# Fitting an antibody to the strands and charged loop of Cas1

A surface that mixes oily and charged side chains poses an awkward problem: a binder must cover the first without stripping water from the second and leaving them unpaired. This site on the CRISPR-associated endonuclease Cas1, from Bacteroidota, was such a surface, and the binder was an antibody Fv. All structures and binding outcomes here were computed, and none was measured.

Target sequence: MIKRTLFFGNPAYLSTKNEQIVISYPNKEQETKTVAIEDIGVIVLENQQITITNGLLEKLTNNNVALINCDQYHLPIGLLMPLNGHTEQSERFKNQINASVPLKKKLMATNH

Starting heavy and light chains: VH: EVQLVESGGGLVQPGGSLRLSCAASGFTISSYDMSWVRQAPGKGLEWVSVIFDHGLTFYADSVKGRFTISRHNSKNTLYLQMNSLRAEDTAVYYCARRARRKSVWGQGTTVTVSS VL: DIVMTQSPSFLSASVGDRVTITCRASQGDLGNGLAWYQQKPGKAPKLLIYAASKLASGVPSRFSGSGSGTEFTLTISSLQPEDFATYYCQQVENPETWTFGQGTKLEIK

Folding the sequences together gives this model.
């Protein structure tokens, strides 16, 4: 079965229970919804007012779900990936995190 | 105010195709779950399809593989593409917005499949 | 698909009567994921009850819903002449299918 894509273009609160993505809303006219994590391959966070629990991030990562966040212009700017993956890219990112404190200070120092 | 207006119904031969439209006003369709429901003459309501705010789509078994629900967010319009039409698809087709305290329905558009 | 079976399919009652319509799911546990609709001839359906028991906006308090899981009930506590209509339940707990019951036609004597 081809895994499906979720698009969150509106404010939402994302969490997990019983291997489901739990979607609740600040809009009281919207009912809480669930989606089975196993059915999902990609999640796109397009809206600036989306919250997500770390528990859900763990479940998504463990199930190889690609999580993409967007900027205020709806352009993709980030991708969540597993650090324990078998890809060269995840290993490079893992190594960068372990060494990243001096780099973060340098990047912050170049801002106005 | 909140309104849904269906169009695109008509008479079509078996095996033909038709696209229904549902123009929404007073709200953003991508913020809600949108559905198609049909009612054959003298019969009950039959759910046809849904597109959720998060983009997943689902279909009744009777139309799966023949019908496609979609939306065009900048036009604020919901669509139902109906292919390989059969006599049993003859019905009034409603679009509906799902919400907790109230549900908004269009007036319906009639599809007749007959040779 | 989950089949929703309404009982009775047809009901005749007098103004002032208490009327009860039931809806049963063929499988699963729907929790509170059930809605009730009223439809008058030539009109689109109107939502009466959501979340099994909560009144929709503008619905008279003589309508009530109860039940959970697999069996649900719509009650009209004192039937009025304008309540002549067909009533449908719809399961909405499984967001992947939104099946309706077959309907209950209510006639006023």
């Amino acid at each position: 079965m081809i895994k499906r894509t979720l698009f969150f273009g509106n404010p939402a609160y994302l969490s997990t229970k019983n291997e489901q993505i739990v979607i609740s809303y600040p809009n009281k006219e919207q009912e809480t919804k669930t989606v089975a994590i196993e059915d999902i391959g990609v999640i796109v966070l397009e809206n600036q007012q989306i919250t997500i629990t770390n528990g859900l991030l763990e479940k998504l990562t463990n199930n190889n779900v690609a999580l993409i966040n967007c900027d205020q212009y709806h352009l993709p700017i980030g991708l969540l990936m597993p650090l324990n993956g078998h890809t060269e890219q995840s290993e490079r990112f893992k190594n960068q995190i372990n060494a990243s404190v001096p780099l973060k200070k340098k990047l912050m120092a170049t801002n106005h | 105010e909140v309104q849904l207006v269906e169009s695109g119904g008509g008479l079509v031969q078996p095996g033909g195709s038709l696209r229904l439209s549902c123009a929404a006003s007073g709200f953003t369709i991508s913020s809600y779950d949108m559905s198609w429901v049909r009612q054959a003459p003298g019969k009950g309501l039959e759910w046809v399809s849904v597109i959720f705010d998060h983009g997943l789509t689902f279909y009744a078994d009777s139309v799966k593989g023949r019908f496609t629900i979609s939306r065009h967010n900048s036009k604020n319009t919901l669509y139902l593409q109906m292919n390989s039409l059969r006599a049993e698809d003859t019905a009034v087709y409603y679009c509906a917005r799902r919400a907790r305290r109230k549900s908004v329905w269009g007036q319906g558009t009639t599809v007749t499949v007959s040779s | 698909d989950i089949v929703m079976t309404q009982s009775p399919s047809f009901l005749s009652a007098s103004v002032g009567d208490r009327v009860t319509i039931t809806c049963r799911a063929s499988q699963g546990d729907l929790g509170n994921g059930l809605a009730w609709y009223q439809q008058k001839p030539g009109k689109a359906p109107k939502l009466l009850i959501y979340a099994a028991s909560k009144l929709a906006s503008g619905v008279p308090s003589r309508f009530s819903g109860s039940g959970s899981g697999t069996e649900f009930t719509l009650t009209i506590s004192s039937l009025q002449p304008e309540d002549f209509a067909t009533y449908y339940c719809q399961q909405v707990e499984n967001p992947e299918t939104w099946t309706f019951g077959q309907g209950t036609k209510l006639e006023i004597k």

Numbering runs sequentially along each chain. Each round was built on, and compared with, the best design so far, called the parent sequence.

## The strands and their neighboring charges

Round 1 paired heavy F58Y with light T97S. Heavy F58 grazed target R4, while light T97 had no lasting contact. Against the parent sequence, the variant was predicted to be the stronger binder, and both swaps were kept. Heavy Y58 still only grazed target R4 and light S97 made no steady contact, so the contacts did not explain the gain.

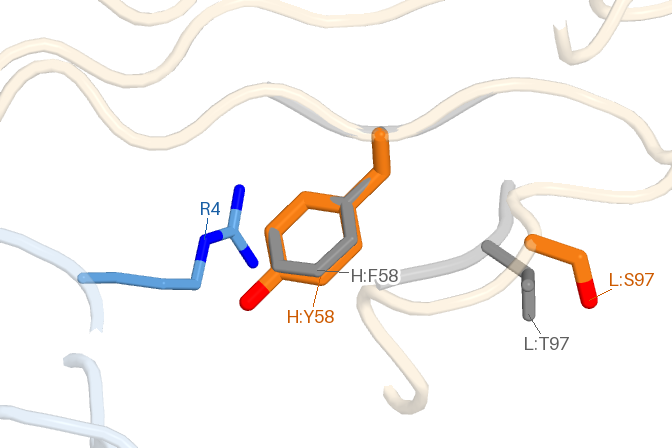
Heavy F58Y and light T97S, with target R4; in the close-ups, old side chains are gray, new ones orange and target residues blue. Each close-up shows one of several predicted models, with close polar atoms joined by dashes; the text counts only contacts that most of the models share.

Round 2 made heavy D33G, at an aspartate that formed a salt bridge with target K33. The predicted binding outlook was strongly negative, and the model could not place the antibody reliably. Glycine has no charge to offer the lysine, and its flexibility may also have loosened the loop.

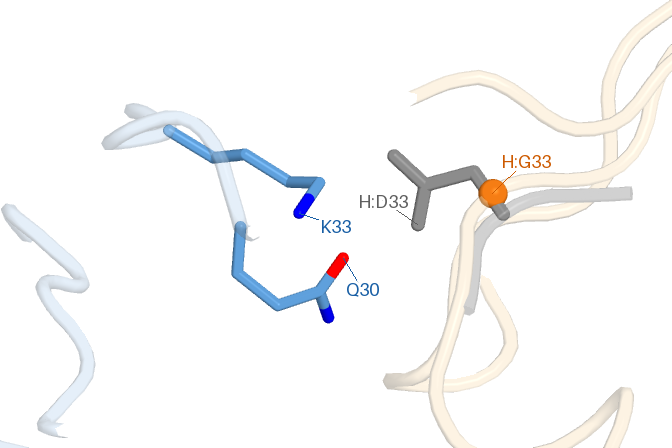
Heavy D33G, with target Q30 and K33.

Round 3 combined heavy T57N, R98N and R100K. The heavy T57 backbone hydrogen-bonded to target R4, heavy R98 formed a salt bridge with target E31, and heavy R100 lay against target E29 and E31. The computation gave weaker binding. Heavy N57 kept the backbone bond and added another to target R4. Heavy K100 kept the packing and bonded to the target K28 backbone, while heavy Y32 bonded to target E29. Heavy N98, however, lost the salt bridge, which may have outweighed these additions, though no swap was tested alone.

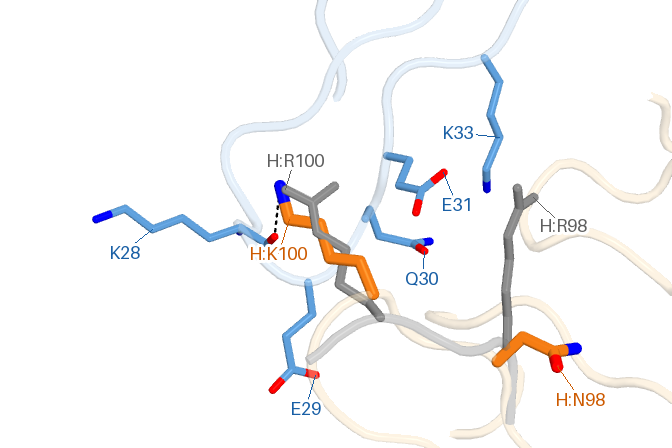
Heavy R100K and R98N, with target K28, E29, Q30, E31 and K33.

Round 4 tried heavy Y58V, where the tyrosine brushed target R4. The prediction was that this reduced binding. Valine made no steady contact, suggesting that even a glancing touch from a ring had some value.

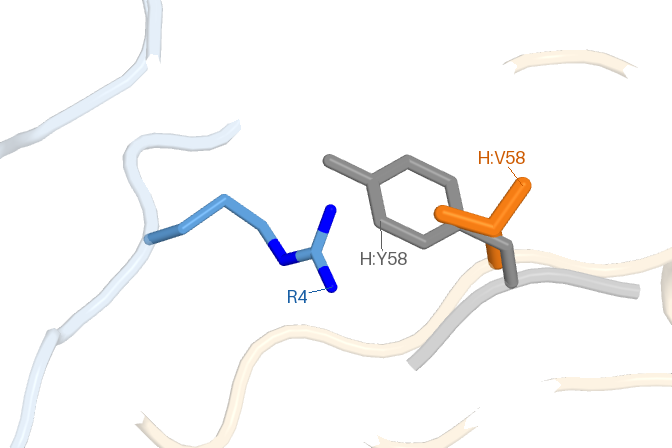
Heavy Y58V, with target R4.

Round 5 introduced heavy H54F. The histidine rested on target L6, F8 and I23, with a backbone-to-backbone hydrogen bond to target F7. Modelled binding after the swap was stronger, and this became the parent sequence. Phenylalanine retained those contacts and also reached target K33 and V35, although heavy D53 lost a hydrogen bond to target Q30. A larger, nonpolar ring probably suited this oily patch better than polar histidine.

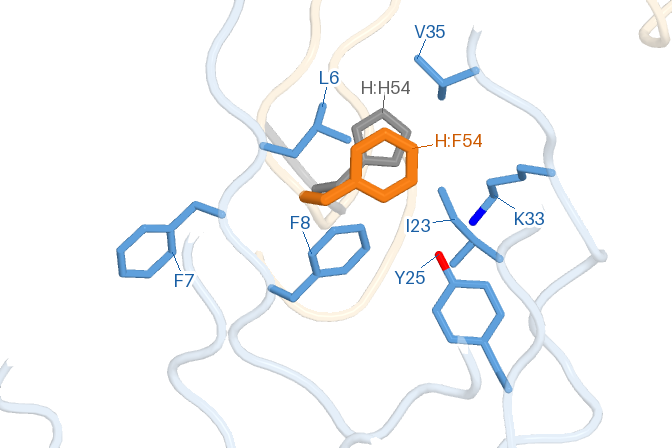
Heavy H54F, with target L6, F7, F8, I23, Y25, K33 and V35.

Round 6 made heavy F54V, replacing the ring that spanned target L6, F8, I23, K33 and V35. Predicted affinity worsened. Valine kept the backbone bond and touched target L6, F7 and F8, but no longer reached I23, K33 or V35. Heavy R101 also lost its backbone bond to target E29. Being hydrophobic was apparently not enough without the reach.

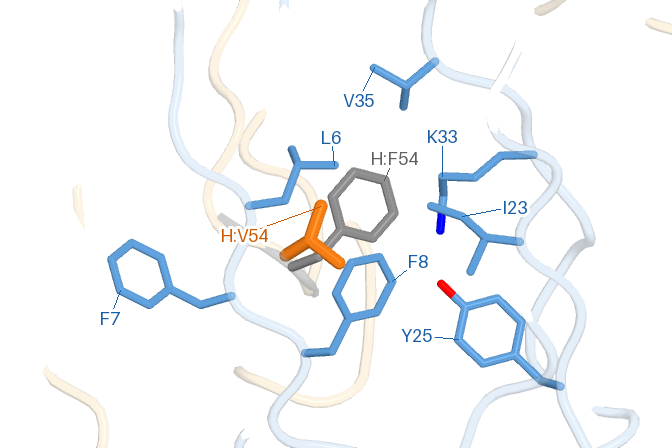
Heavy F54V, with target L6, F7, F8, I23, Y25, K33 and V35.

Round 7 joined the same heavy F54V swap to heavy S30K, at a serine whose backbone bonded to target N10. Compared with the parent sequence, this was predicted to be the weaker binder. Lysine preserved that bond, which needs no particular side chain, and heavy Y32 settled against target Q30. Valine again covered less of the patch, which was probably enough to account for the loss.

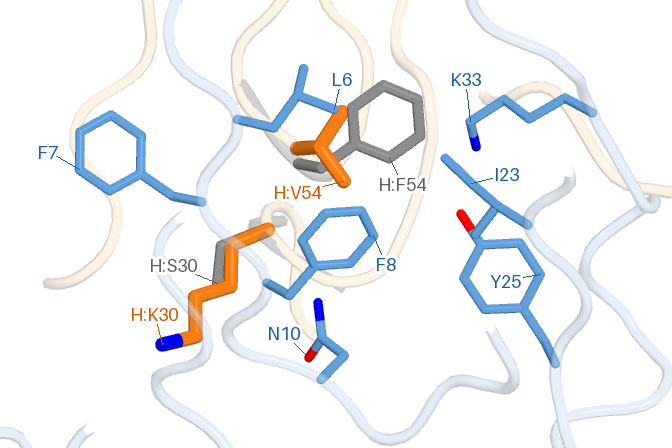
Heavy F54V and S30K, with target L6, F7, F8, N10, I23, Y25 and K33.

## The rim and the light chain

Round 8 tested light W98Y, at a tryptophan with no persistent target contact. The computed outlook for binding was sharply negative, and no dependable pose emerged. Target contacts could not explain this. Residues at this end of CDR-L3 often pack against the heavy chain, so the tryptophan may have supported the shape of the binding surface.

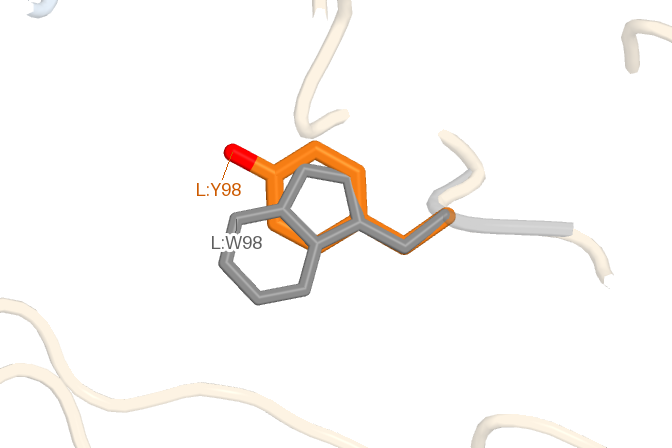
Light W98Y, overlaid on the parent's pose, with no target residue near enough to draw.

Round 9 made heavy Y32Q, where the tyrosine skimmed target N27, E29 and Q30. The model gave much weaker binding and left the antibody's placement uncertain. Such faint contacts hardly explained so large a loss; perhaps the ring braced the neighboring antibody loops in a way that flexible glutamine could not.

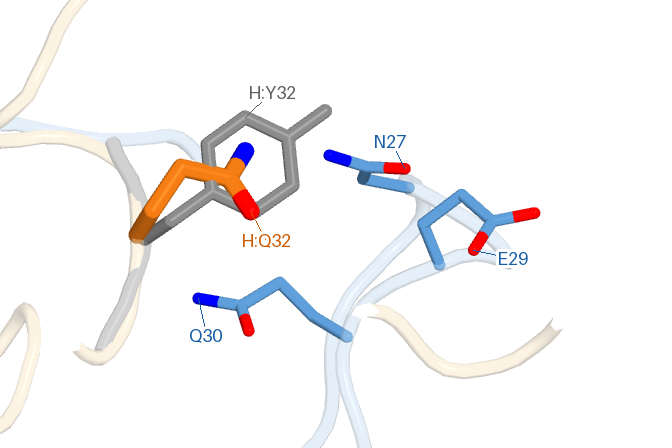
Heavy Y32Q, overlaid on the parent's pose, with target N27, E29 and Q30.

Round 10 brought together heavy F52H, light G33E and light V92Y. Heavy F52 leaned on target K33, light G33 had no steady contact, and light V92 just reached target E31. The set was predicted to enhance binding, and all three swaps entered the parent sequence. Light Y92 now packed against target E31, heavy H52 only grazed target K33, and light E33 made no lasting contact. Tyrosine's longer reach was a plausible contributor, but the credit could not be divided.

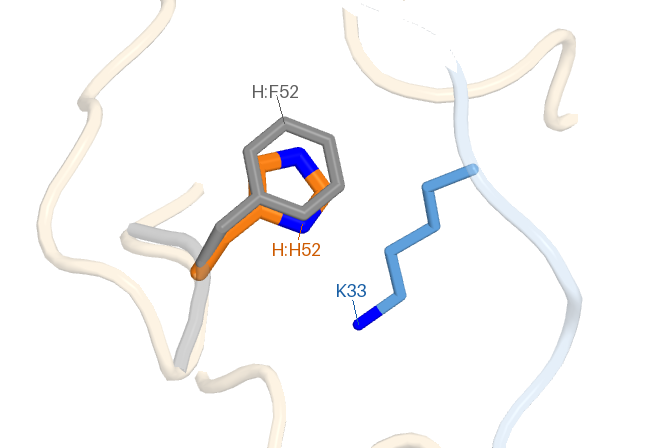
Heavy F52H, with target K33.

## The acidic loop and the CDR-H2 contacts

Round 11 combined heavy R98G, heavy R100T and light N94S. Heavy R98 paired with target E31, and light N94 rested on target K33. Heavy R100 lay along target E29, Q30 and E31, its backbone hydrogen-bonded to E29. Modelled binding afterward was far weaker. Heavy G98 and light S94 made no steady contact, and heavy T100 only brushed target E31. Heavy R101 traded its salt bridge and backbone bond with target E29 for a bond to that residue's backbone, while heavy K102 took up a salt bridge to it. Removing two arginines from beside an acidic loop was the likely cost.

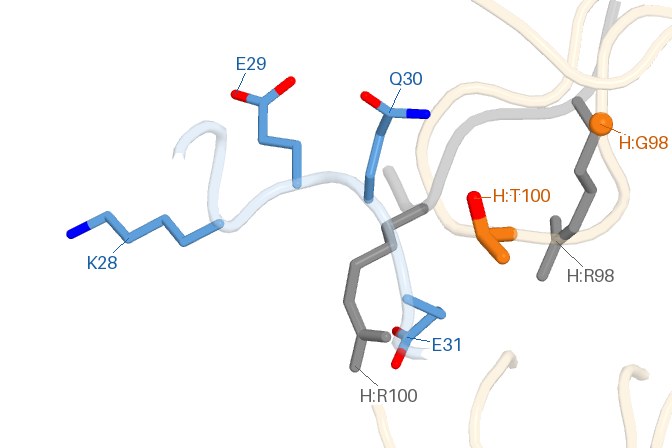
Heavy R100T and R98G, with target K28, E29, Q30 and E31.

Round 12 changed that loop-spanning arginine alone, with heavy R100D. Predicted affinity fell steeply. Aspartate only skimmed target E29. Heavy H52 and light E33 gained packing, but the salt bridge from heavy R98 and backbone bonds from heavy S31 and R101 disappeared. A short acid probably both lacked the reach and repelled the target's glutamates.

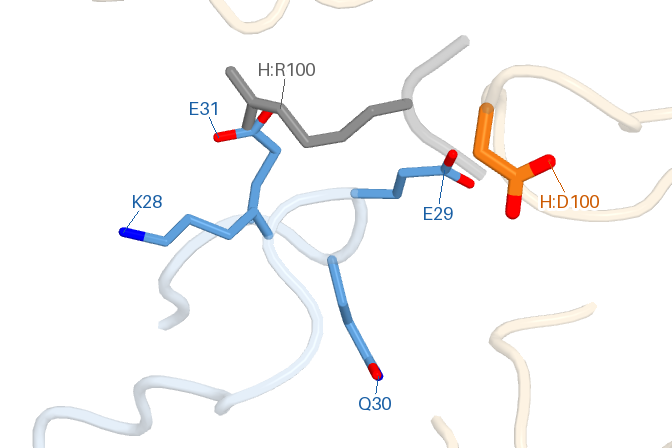
Heavy R100D, with target K28, E29, Q30 and E31.

Round 13 made heavy F54I, L56W and A99R. Heavy F54 covered the oily patch, heavy L56 sat against target R4, L6 and V35, and heavy A99 grazed target E29. Relative to the parent sequence, the variant was predicted to be a much weaker binder, with no trustworthy pose. Losing the ring or crowding the interface with larger residues could each have contributed.

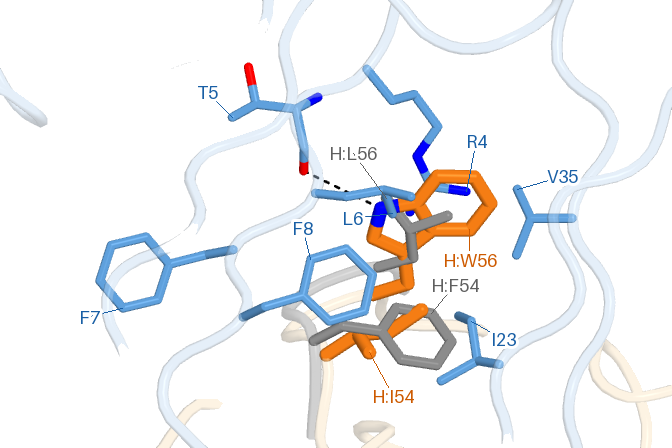
Heavy F54I and L56W, with target R4, T5, L6, F7, F8, I23 and V35.

Round 14 tried heavy D53V. The aspartate packed against and hydrogen-bonded to target Y25, and formed a salt bridge with target K33. The modelled binding outlook was very poor. Valine merely brushed target F7, N10, Y25 and Q30. Though adjacent to the oily patch, this position seemed to need a carboxylate to serve its polar partners.

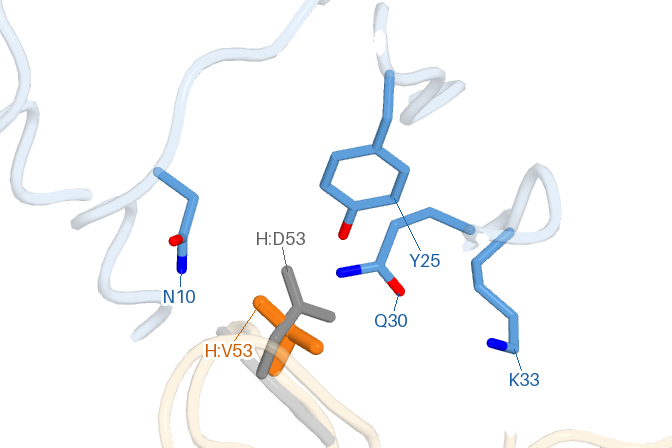
Heavy D53V, with target N10, Y25, Q30 and K33.

Round 15 combined heavy S31Q, F54D and R101T. Heavy S31 hydrogen-bonded to target N10 and Q30, heavy F54 lay on the oily patch, and heavy R101 held target E29 through packing, a backbone bond and a salt bridge. Computed binding was far weaker, and the model settled on no convincing pose. Burying a charge among hydrophobic residues was a likely penalty, though the other swaps may have added to it.

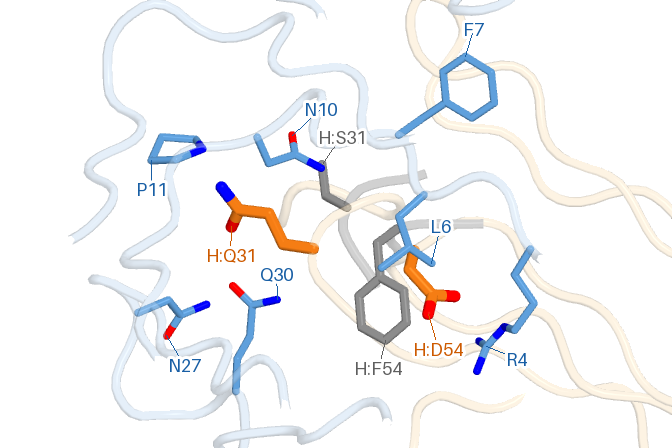
Heavy F54D and S31Q, with target R4, L6, F7, N10, P11, N27 and Q30.

Round 16 made heavy R100S, at the arginine stretched along target E29, Q30 and E31. The swap was predicted to reduce binding greatly. Serine scarcely reached target E29, heavy R101 lost its salt bridge and backbone bond there, and light Y92 no longer packed against target E31. Since serine is neutral, repulsion was evidently not required for a large loss at this position.

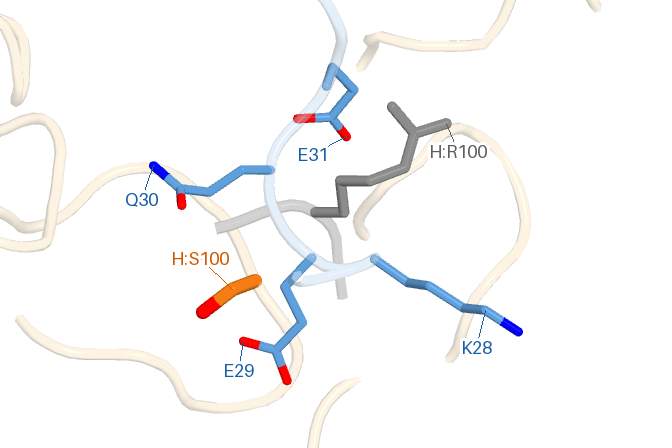
Heavy R100S, with target K28, E29, Q30 and E31.

Round 17 tested heavy R100T by itself, replacing the same contacts with the target loop. Binding after this swap was modelled as much weaker. Threonine made no steady contact, heavy S31 and R101 lost backbone bonds, and R101 stopped packing on target E29. Heavy H52 gained a bond to target K33, but heavy R98 now sat near that like charge. This swap alone could have accounted for round 11, and arginine's length and charge appeared to hold its neighbors in place.

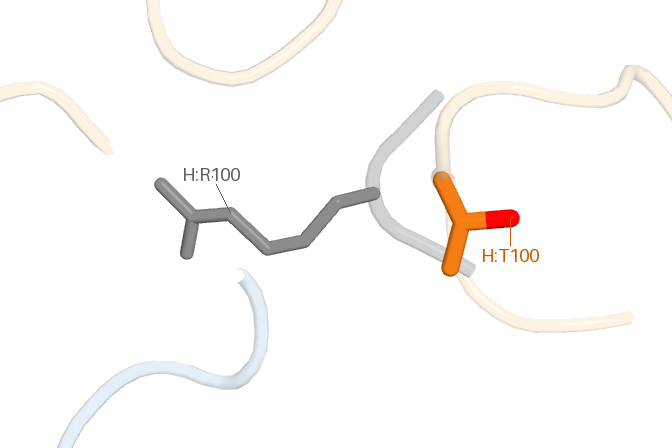
Heavy R100T, with the parent overlaid on the new pose and no target residue near enough to draw.

Round 18 combined heavy H52Y, Y58P and R101N. Heavy H52 grazed target K33, heavy Y58 by now packed against target R4, and heavy R101 gripped target E29. Predicted affinity was roughly maintained, and the parent sequence stayed. Heavy P58 and N101 made no lasting contact, and heavy T57 and R100 each lost a backbone bond. In exchange, heavy Y52 packed against target K33, heavy Y32 packed against and bonded to target E29, and heavy R100 bonded to the target K28 backbone. These gains may have offset the losses.

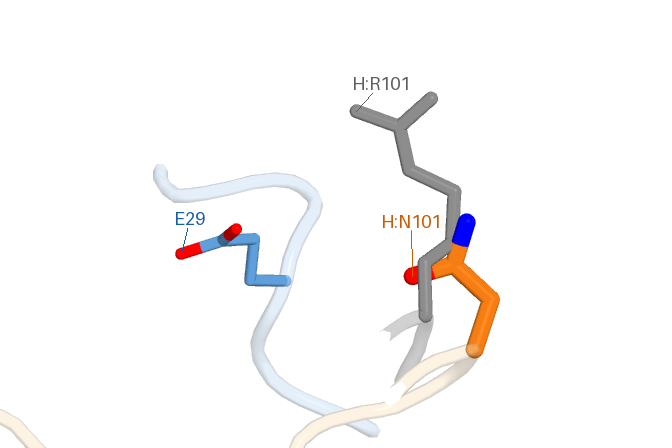
Heavy R101N, with target E29.

## The whole interface

The best design came from round 10 and carried heavy F52H, H54F and F58Y with light G33E, V92Y and T97S. It was predicted to bind far better than the starting antibody, with a confidently modelled interface.

Final heavy and light chains: VH: EVQLVESGGGLVQPGGSLRLSCAASGFTISSYDMSWVRQAPGKGLEWVSVIHDFGLTYYADSVKGRFTISRHNSKNTLYLQMNSLRAEDTAVYYCARRARRKSVWGQGTTVTVSS VL: DIVMTQSPSFLSASVGDRVTITCRASQGDLGNELAWYQQKPGKAPKLLIYAASKLASGVPSRFSGSGSGTEFTLTISSLQPEDFATYYCQQYENPESWTFGQGTKLEIK

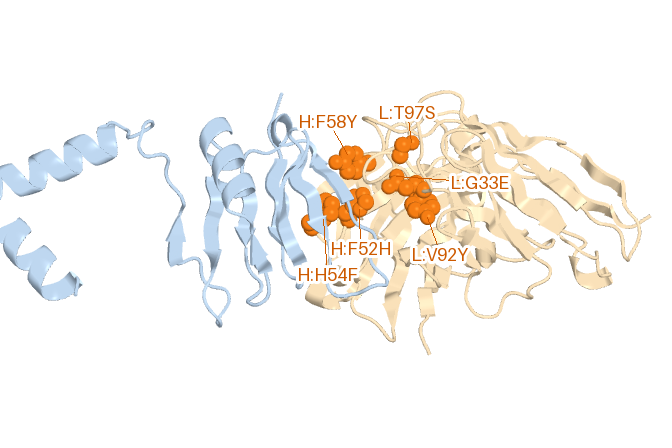
The final complex, with the target pale blue, the binder pale orange and side chains that differ from the start as orange spheres.

The predictions favored a large nonpolar ring at heavy 54 over target L6, F8, I23 and V35, with heavy L56 alongside. They favored aspartates at heavy 33 and 53 for target K33, and a long, positive arginine at heavy 100 along target E29 to E31. Heavy R98 and R101 supplied salt bridges to those glutamates, although the loss of R101 was tolerated in one combination. Tyrosines at heavy 58 and light 92 covered target R4 and E31, with less certain individual value.

The predictions argued against short or acidic side chains at heavy 100, shrinking the ring at heavy 54, and removing either aspartate. They also favored keeping heavy Y32 and light W98, which seemed to matter far more than their target contacts suggested.